Student: Which surface of the target, the Ig-like V-type domain of mouse CEACAM5, does this 88-residue minibinder cover?

Target: GESVLLLVHNLPKNLQSLFWYKGVIAEEKSELIQHIIATSSSLPGPAHSGRETVYSNGSLLLQRVMQNDTGFYTLLTMSTDLKDEIAHVQLQ

Starting binder: GIKVEEAYFEKPLGSITFPASEKSAEIEVEYDGIISTITLESDELKSKIKGQKYNRVSFLVEKDGRIFNVLLRYDKKNDTFVVRVMRL

Predicted complex (target, then binder):
């Protein structure tokens, strides 16, 4: 396993937190990690593997990538003005 | 080196906000010149929200041979559903 950076472009402003999920849908059981903007801290989700790091621009570093890590990842933002946004990226 | 994959935020094909007291709502979305009407049943949306952190979830809908990714949030203060539809 190598490291992969899921690079986020144009992260929205006024975020309370952001969430990364494994797969194409954003549901709690698939949550990898939540990053809380106000404290610059991260909380592991149910799907957390210990290989995830979230940066301030929303990007996710996944270390020691294995074949089971391939597929889609979903980023969901939670804004202070309730204008949530979503992005998808495929790890091939 | 580090492999890089790039993520861009998506623009929805359509969005609708409607009261959770309504039985249902419909949203029309257009993709490649085809208009699909997606029916949103309030009881089904409430079921999908149940147990979800922050009253939100996404799920897939198949309509007219296509799969859509639907982002659902329940606004508890206003008792409304906020729905955005993306192509898969």
């Amino acid at each position: 396993g190598e490291s992969v950076l899921l690079l986020v472009h144009n992260l929205p402003k006024n975020l309370q937190s952001l969430f990364w999920y494994k797969g194409v849908i954003a549901e709690e059981k698939s949550e990898l990690i939540q990053h809380i903007i106000a404290t610059s801290s991260s909380l592991p989700g149910p799907a957390h593997s210990g290989r995830e790091t979230v940066y301030s621009n929303g990007s996710l570093l996944l270390q020691r990538v294995m074949q089971n890590d391939t597929g889609f990842y979903t980023l969901l933002t939670m804004s202070t003005d309730l204008k949530d946004e979503i992005a998808h990226v495929q790890l091939q | 080196g580090i492999k890089v994959e790039e993520a861009y935020f998506e623009k929805p094909l359509g969005s609708i906000t409607f009261p959770a007291s309504e039985k249902s709502a419909e949203i029309e979305v257009e993709y490649d010149g085809i208009i699909s009407t997606i029916t949103l049943e309030s009881d089904e949306l409430k079921s999908k929200i149940k147990g979800q952190k922050y009253n939100r979830v996404s799920f897939l809908v198949e309509k007219d041979g296509r799969i859509f990714n639907v982002l659902l949030r329940y606004d508890k203060k206003n008792d409304t559903f906020v729905v955005r539809v993306m192509r898969l």

Tutor: The binder's first strand pairs with the target's Ser3 to His9, while its later strands and loops cover the face bearing Phe19, Ala26, Leu76 and Ile86. All structures and mutation effects here are computed, not measured. A mutation is kept only if its round improves on the parent sequence, the best design so far.

Student: Is it true that E10P would leave binding unaffected in round one?

Tutor: Yes, predicted binding is essentially unaffected, so the parent stays. Proline gives up binder Glu10's hydrogen bonds to the target's Ile86 backbone and His88, which suggests they are dispensable here.

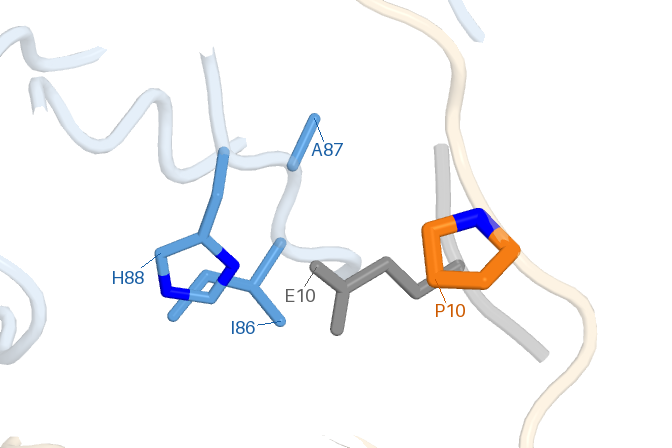
E10P is shown near target Ile86, Ala87 and His88, with the old side chain gray, the new one orange and target residues blue. In every panel, a dashed line is a polar contact in that particular model; only those that persist from model to model count as bonds in the text.

Student: Does A7W with Y8T weaken the interaction?

Tutor: Yes, it weakens the modelled interaction. Binder Trp7 keeps the strand pairing but trades target Val8 for Ala87 and His88, while binder Thr8 adds a hydrogen bond to target His9. Tryptophan may be too bulky, though neither mutation is tested alone.

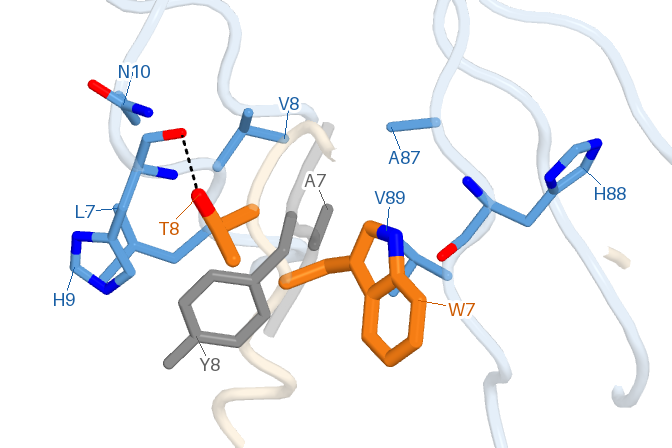
A7W and Y8T appear with target Val8, His9, Ala87, His88 and Val89.

Student: Predict the consequence of S58Y for target engagement.

Tutor: Probably no change in engagement. In the binder's fifth strand, Ser58 hydrogen-bonds to the backbone of target Ala26. Tyrosine loses those bonds but reaches target Ile25 and Ile86, which may compensate.

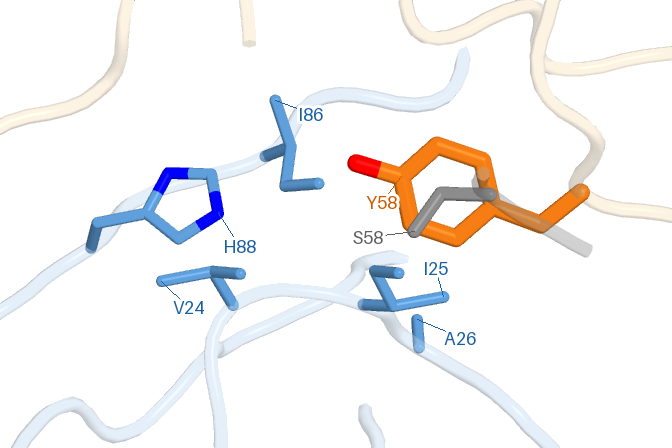
S58Y is drawn beside target Ile25, Ala26 and Ile86.

Student: Is it true that I2L would make no difference to binding?

Tutor: Yes, essentially none is expected. Leucine in the binder's first strand still lies against target Ser3, Val4 and Leu5, and losing target Leu61 seems to cost little.

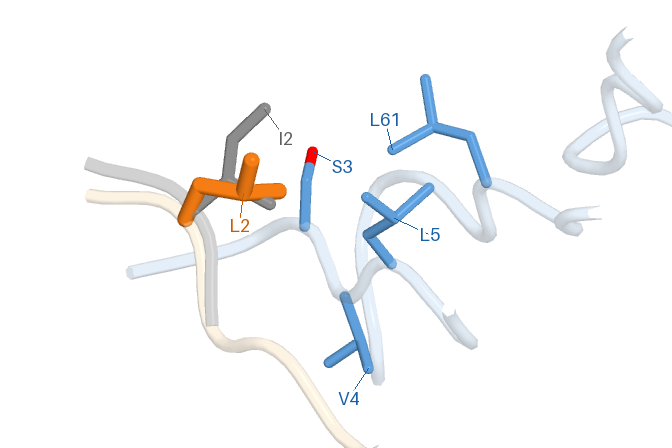
I2L is shown with target Ser3, Val4, Leu5 and Leu61.

Student: Does Y8F weaken the interaction?

Tutor: No, the predicted interaction is essentially unaffected. Either ring in this binder loop rests against target His9, so the hydroxyl appears unnecessary.

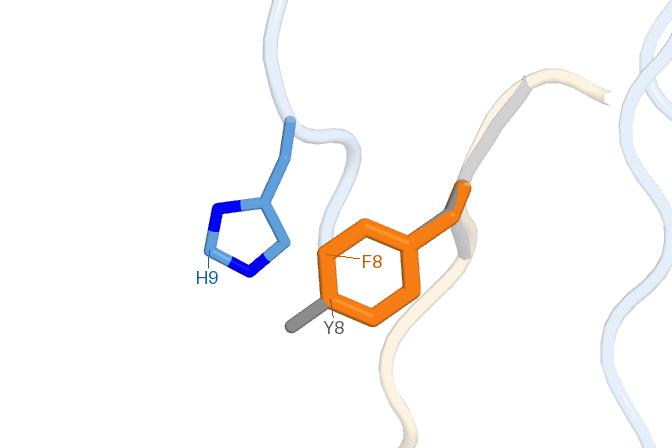
Y8F sits beside target His9.

Student: What would Y54R with L71M do to engagement?

Tutor: The prediction is no real change. Binder Arg54, in a loop, retains target Phe19 and Gln34, and exchanges contact with target Met78 for a salt bridge to Glu31. Binder Met71, in the sixth strand, keeps target Leu76 and adds Asp84 and Ile86, without net benefit for the pair.

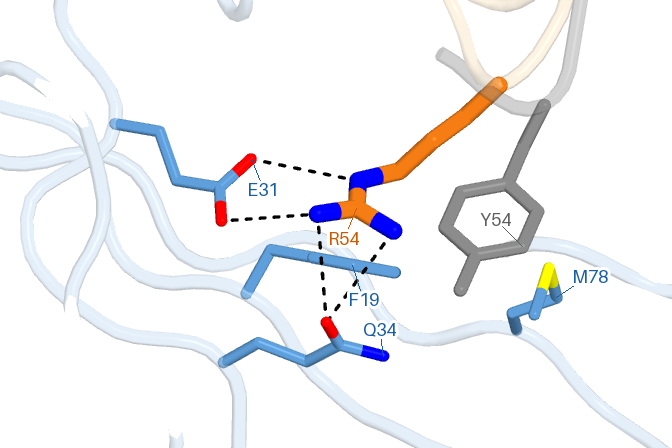
Y54R appears among target Phe19, Glu31, Gln34 and Met78.

Student: Is it true that A7V with M86F would leave binding unaffected?

Tutor: No, predicted binding rises, and both join the parent sequence. Binder Val7 keeps alanine's backbone bonds and its contacts with target Val8 and Val89, and also reaches Leu6, Leu7 and Trp20. Binder Phe86, in the seventh strand, meets target Ile86 as methionine does. Valine suits strands and may fill this hydrophobic spot better, but the round cannot separate the two mutations.

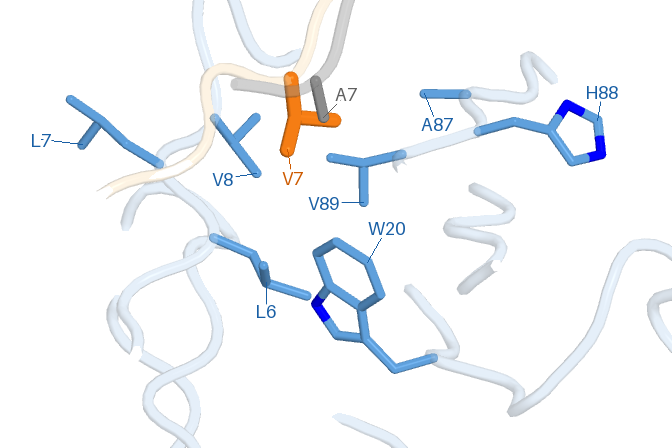
A7V is shown among target Leu6, Leu7, Val8, Trp20 and Val89.

Student: Does L60M weaken the interaction?

Tutor: No, it is essentially unaffected in the model. From the binder's fifth strand, either side chain offers a similar nonpolar surface to target Ile25.

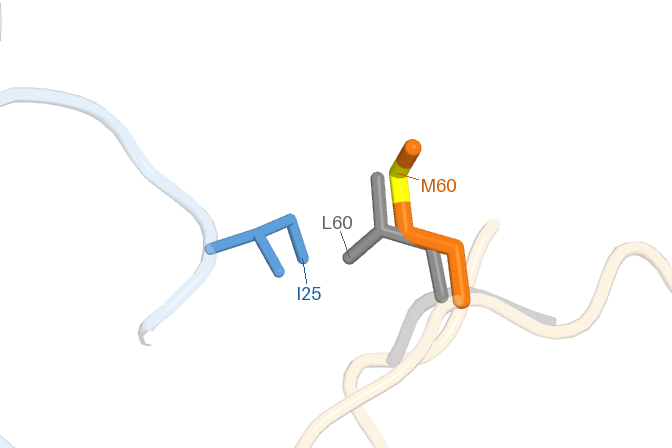
L60M lies next to target Ile25.

Student: Predict the consequence of V82L for engagement.

Tutor: Probably no change. Valine and leucine in the binder's seventh strand both touch the target's own Leu82, and the extra carbon finds no new partner.

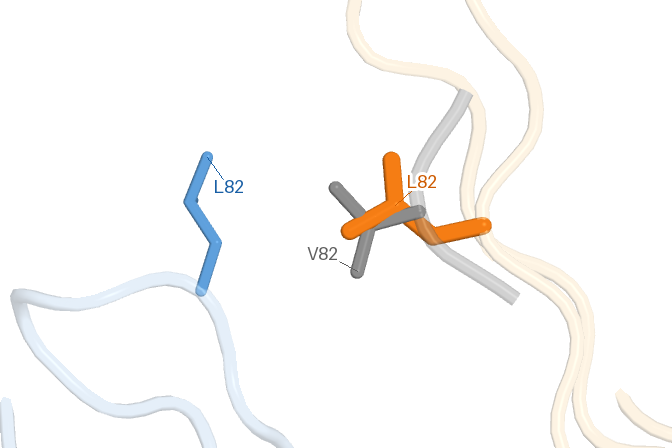
The binder's V82L is drawn with the target's Leu82.

Student: Is it true that F9L would leave binding as it is?

Tutor: No, binding is predicted to rise, and F9L is carried forward. In the loop after the first strand, binder Leu9 still nestles among target Pro12, Leu75, Thr77, Glu85 and Ile86. It loses target Val8, but its backbone gains a hydrogen bond to target Asn10, and binder Lys11 forms a salt bridge with target Glu85. The smaller hydrophobic side chain may let the loop settle better.

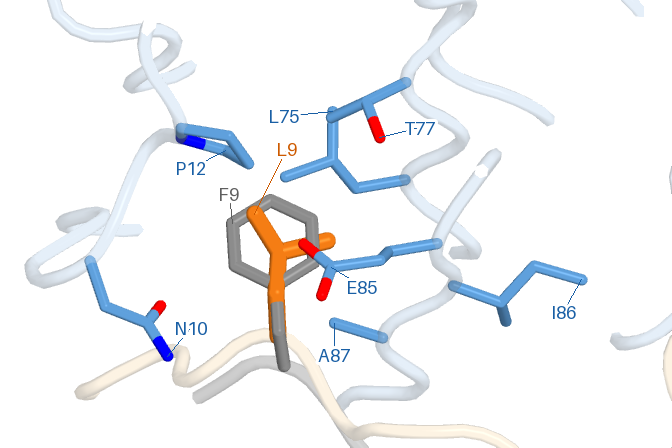
F9L appears with target Asn10, Pro12, Leu75, Thr77 and Glu85.

Student: Does K3R with L88R weaken the interaction?

Tutor: Yes, the computed interaction weakens. Binder Arg3 keeps the strand pairing and gains a salt bridge to target Glu2. At the binder's end, Leu88 leans on target Val24 and His88, whereas arginine only grazes the surface. That lost packing may outweigh the new bridge, although either mutation could be responsible.

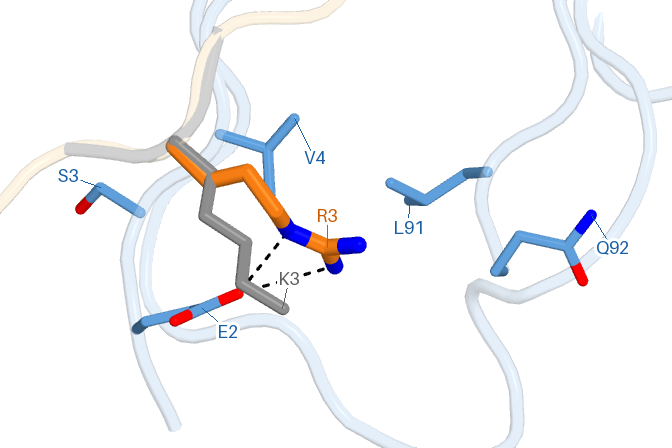
K3R is shown near target Glu2, Ser3 and Val4.

Student: What do you predict for engagement with R56I?

Tutor: Probably stronger engagement, so R56I enters the parent sequence. Binder Arg56, in the fifth strand, contacts target Phe19 and Leu76 and hydrogen-bonds to Tyr21. Isoleucine sits against target Leu76 and Met78, a nonpolar patch that plausibly prefers a compact hydrocarbon to a long, charged side chain.

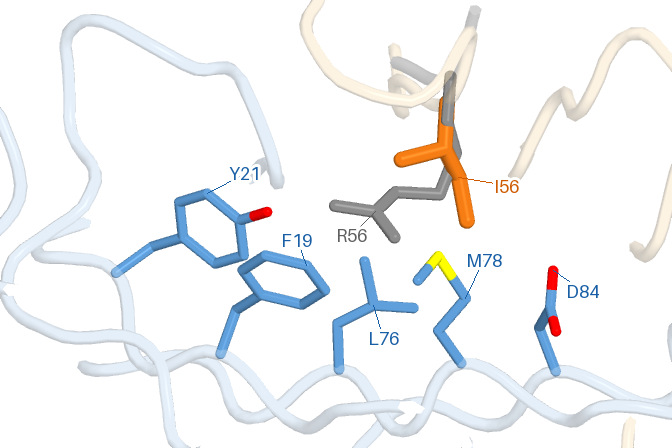
R56I is drawn with target Phe19, Tyr21, Leu76 and Met78.

Student: Is it true that I56G with F86R would leave binding unaffected?

Tutor: No, predicted binding drops sharply. Binder Gly56 has no side chain to cover target Leu76 and Met78, and glycine can loosen a strand. Binder Arg86 stays against target Ile86, loses Glu85 and hydrogen-bonds to His88. The uncovered patch is a likely cause, but arginine may contribute.

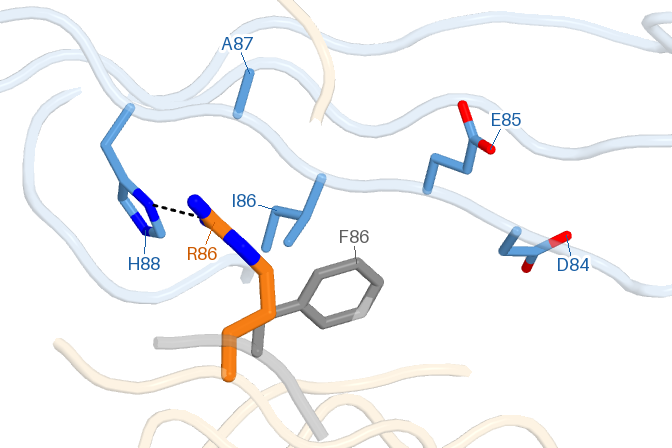
F86R appears beside target Glu85, Ile86 and His88.

Student: Does S58F weaken the interaction?

Tutor: Yes, it greatly weakens the modelled interaction. Binder Phe58 reaches target Leu76 and Ile86 but forfeits serine's hydrogen bonds to Ala26. Binder Gln52, Lys53 and Val57 also lose contacts, so the ring may push this stretch out of position.

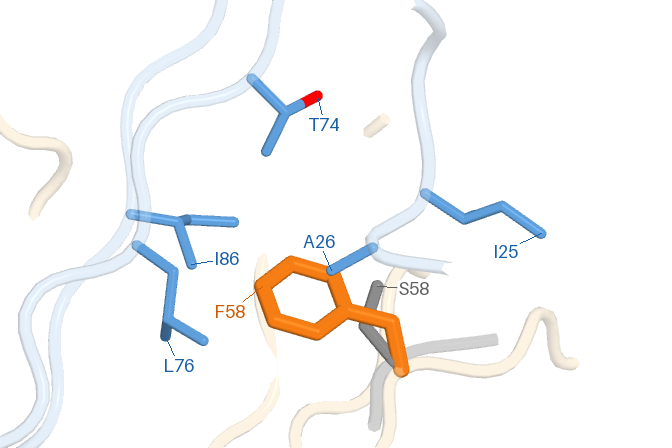
S58F is shown with target Ala26, Leu76 and Ile86.

Student: Predict the consequence of E10G with Y54L.

Tutor: Probably no change in engagement. Binder Gly10 exchanges a backbone bond with target Ile86 for one with Glu85. Binder Leu54 loses tyrosine's hydrogen bond to target Gln34 but still covers Phe19 and Met78, which may suffice.

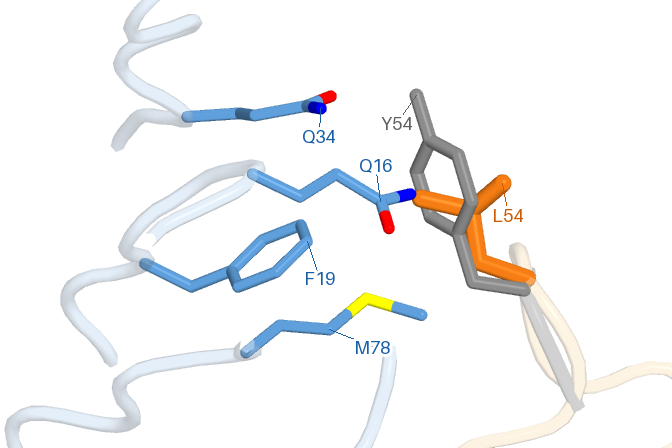
Y54L sits near target Phe19, Gln34 and Met78.

Student: Is it true that S58Y would leave binding unaffected in the current parent sequence?

Tutor: No, binding is expected to drop. Binder Tyr58 hydrogen-bonds to target Val24 and His88 instead of Ala26, and binder Gln52 and Lys53 lose contacts with target Glu28 and Glu31. Similar losses are tolerated in round three, so the contacts don't explain the difference. The effect apparently depends on the surrounding sequence.

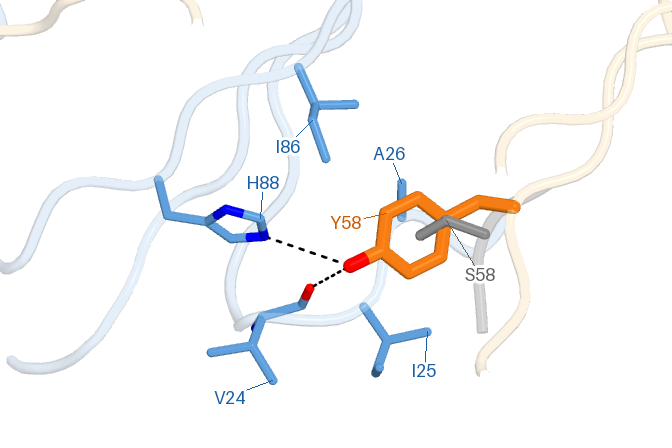
S58Y appears with target Val24, Ala26, Ile86 and His88.

Student: Does E6L with L9E weaken the interaction?

Tutor: Yes, the prediction is a weaker interaction. Binder Leu6 cannot make glutamate's hydrogen bond to target His9. Binder Glu9 loses leucine's pocket contacts and brings a negative charge close to target Glu85. Repulsion is plausible, though both mutations may matter.

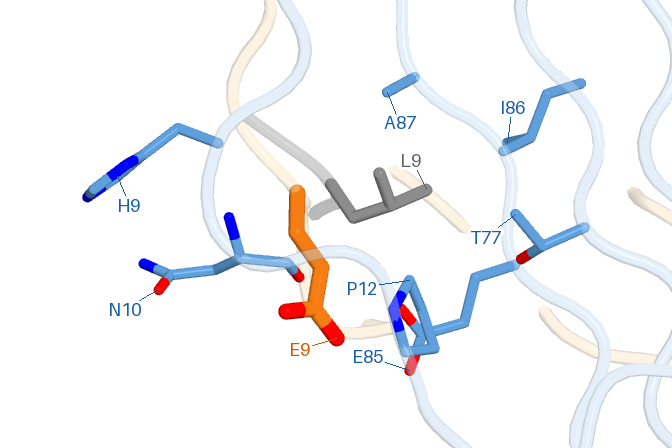
L9E is drawn near target Pro12, Thr77 and Glu85.

Student: Which design is best overall?

Tutor: The one carrying A7V, F9L, R56I and M86F. It ranks far above the start, and its interface is predicted with confidence.

Best binder: GIKVEEVYLEKPLGSITFPASEKSAEIEVEYDGIISTITLESDELKSKIKGQKYNIVSFLVEKDGRIFNVLLRYDKKNDTFVVRVFRL

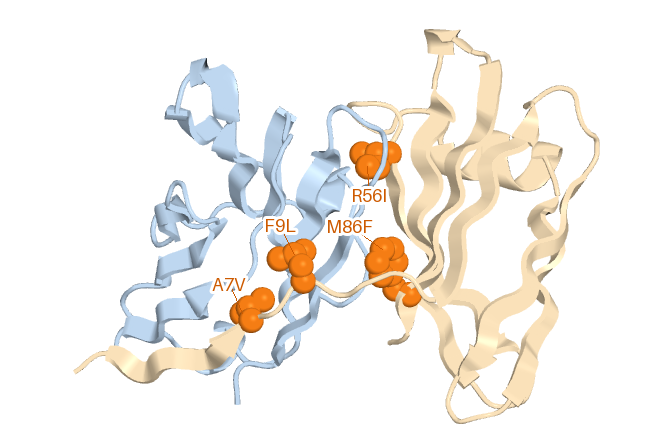
The final complex shows the target in pale blue and the binder in pale orange, with side chains that differ from the start as orange spheres.

Student: So what does this target want from a binder?

Tutor: The predictions favor a first strand paired with the target through the backbone of binder positions 3, 5 and 7, backed by medium-sized hydrophobic side chains. That means leucine at 9 near target Pro12 and Leu75, and isoleucine at 56 over target Leu76 and Met78. Valine at 7 and phenylalanine at 86 are favored as a pair. Serine at 58, bonded to target Ala26, is the safest choice tried there, while binder positions 2, 8, 60 and 82 tolerate conservative swaps, and 10 and 54 accept wider variety.

They argue against aromatic rings at binder position 58 in the improved sequence. With less certainty, since these mutations come in pairs, they also disfavor tryptophan at 7, glycine at 56, and charges replacing the nonpolar contacts at 9, 86 and 88.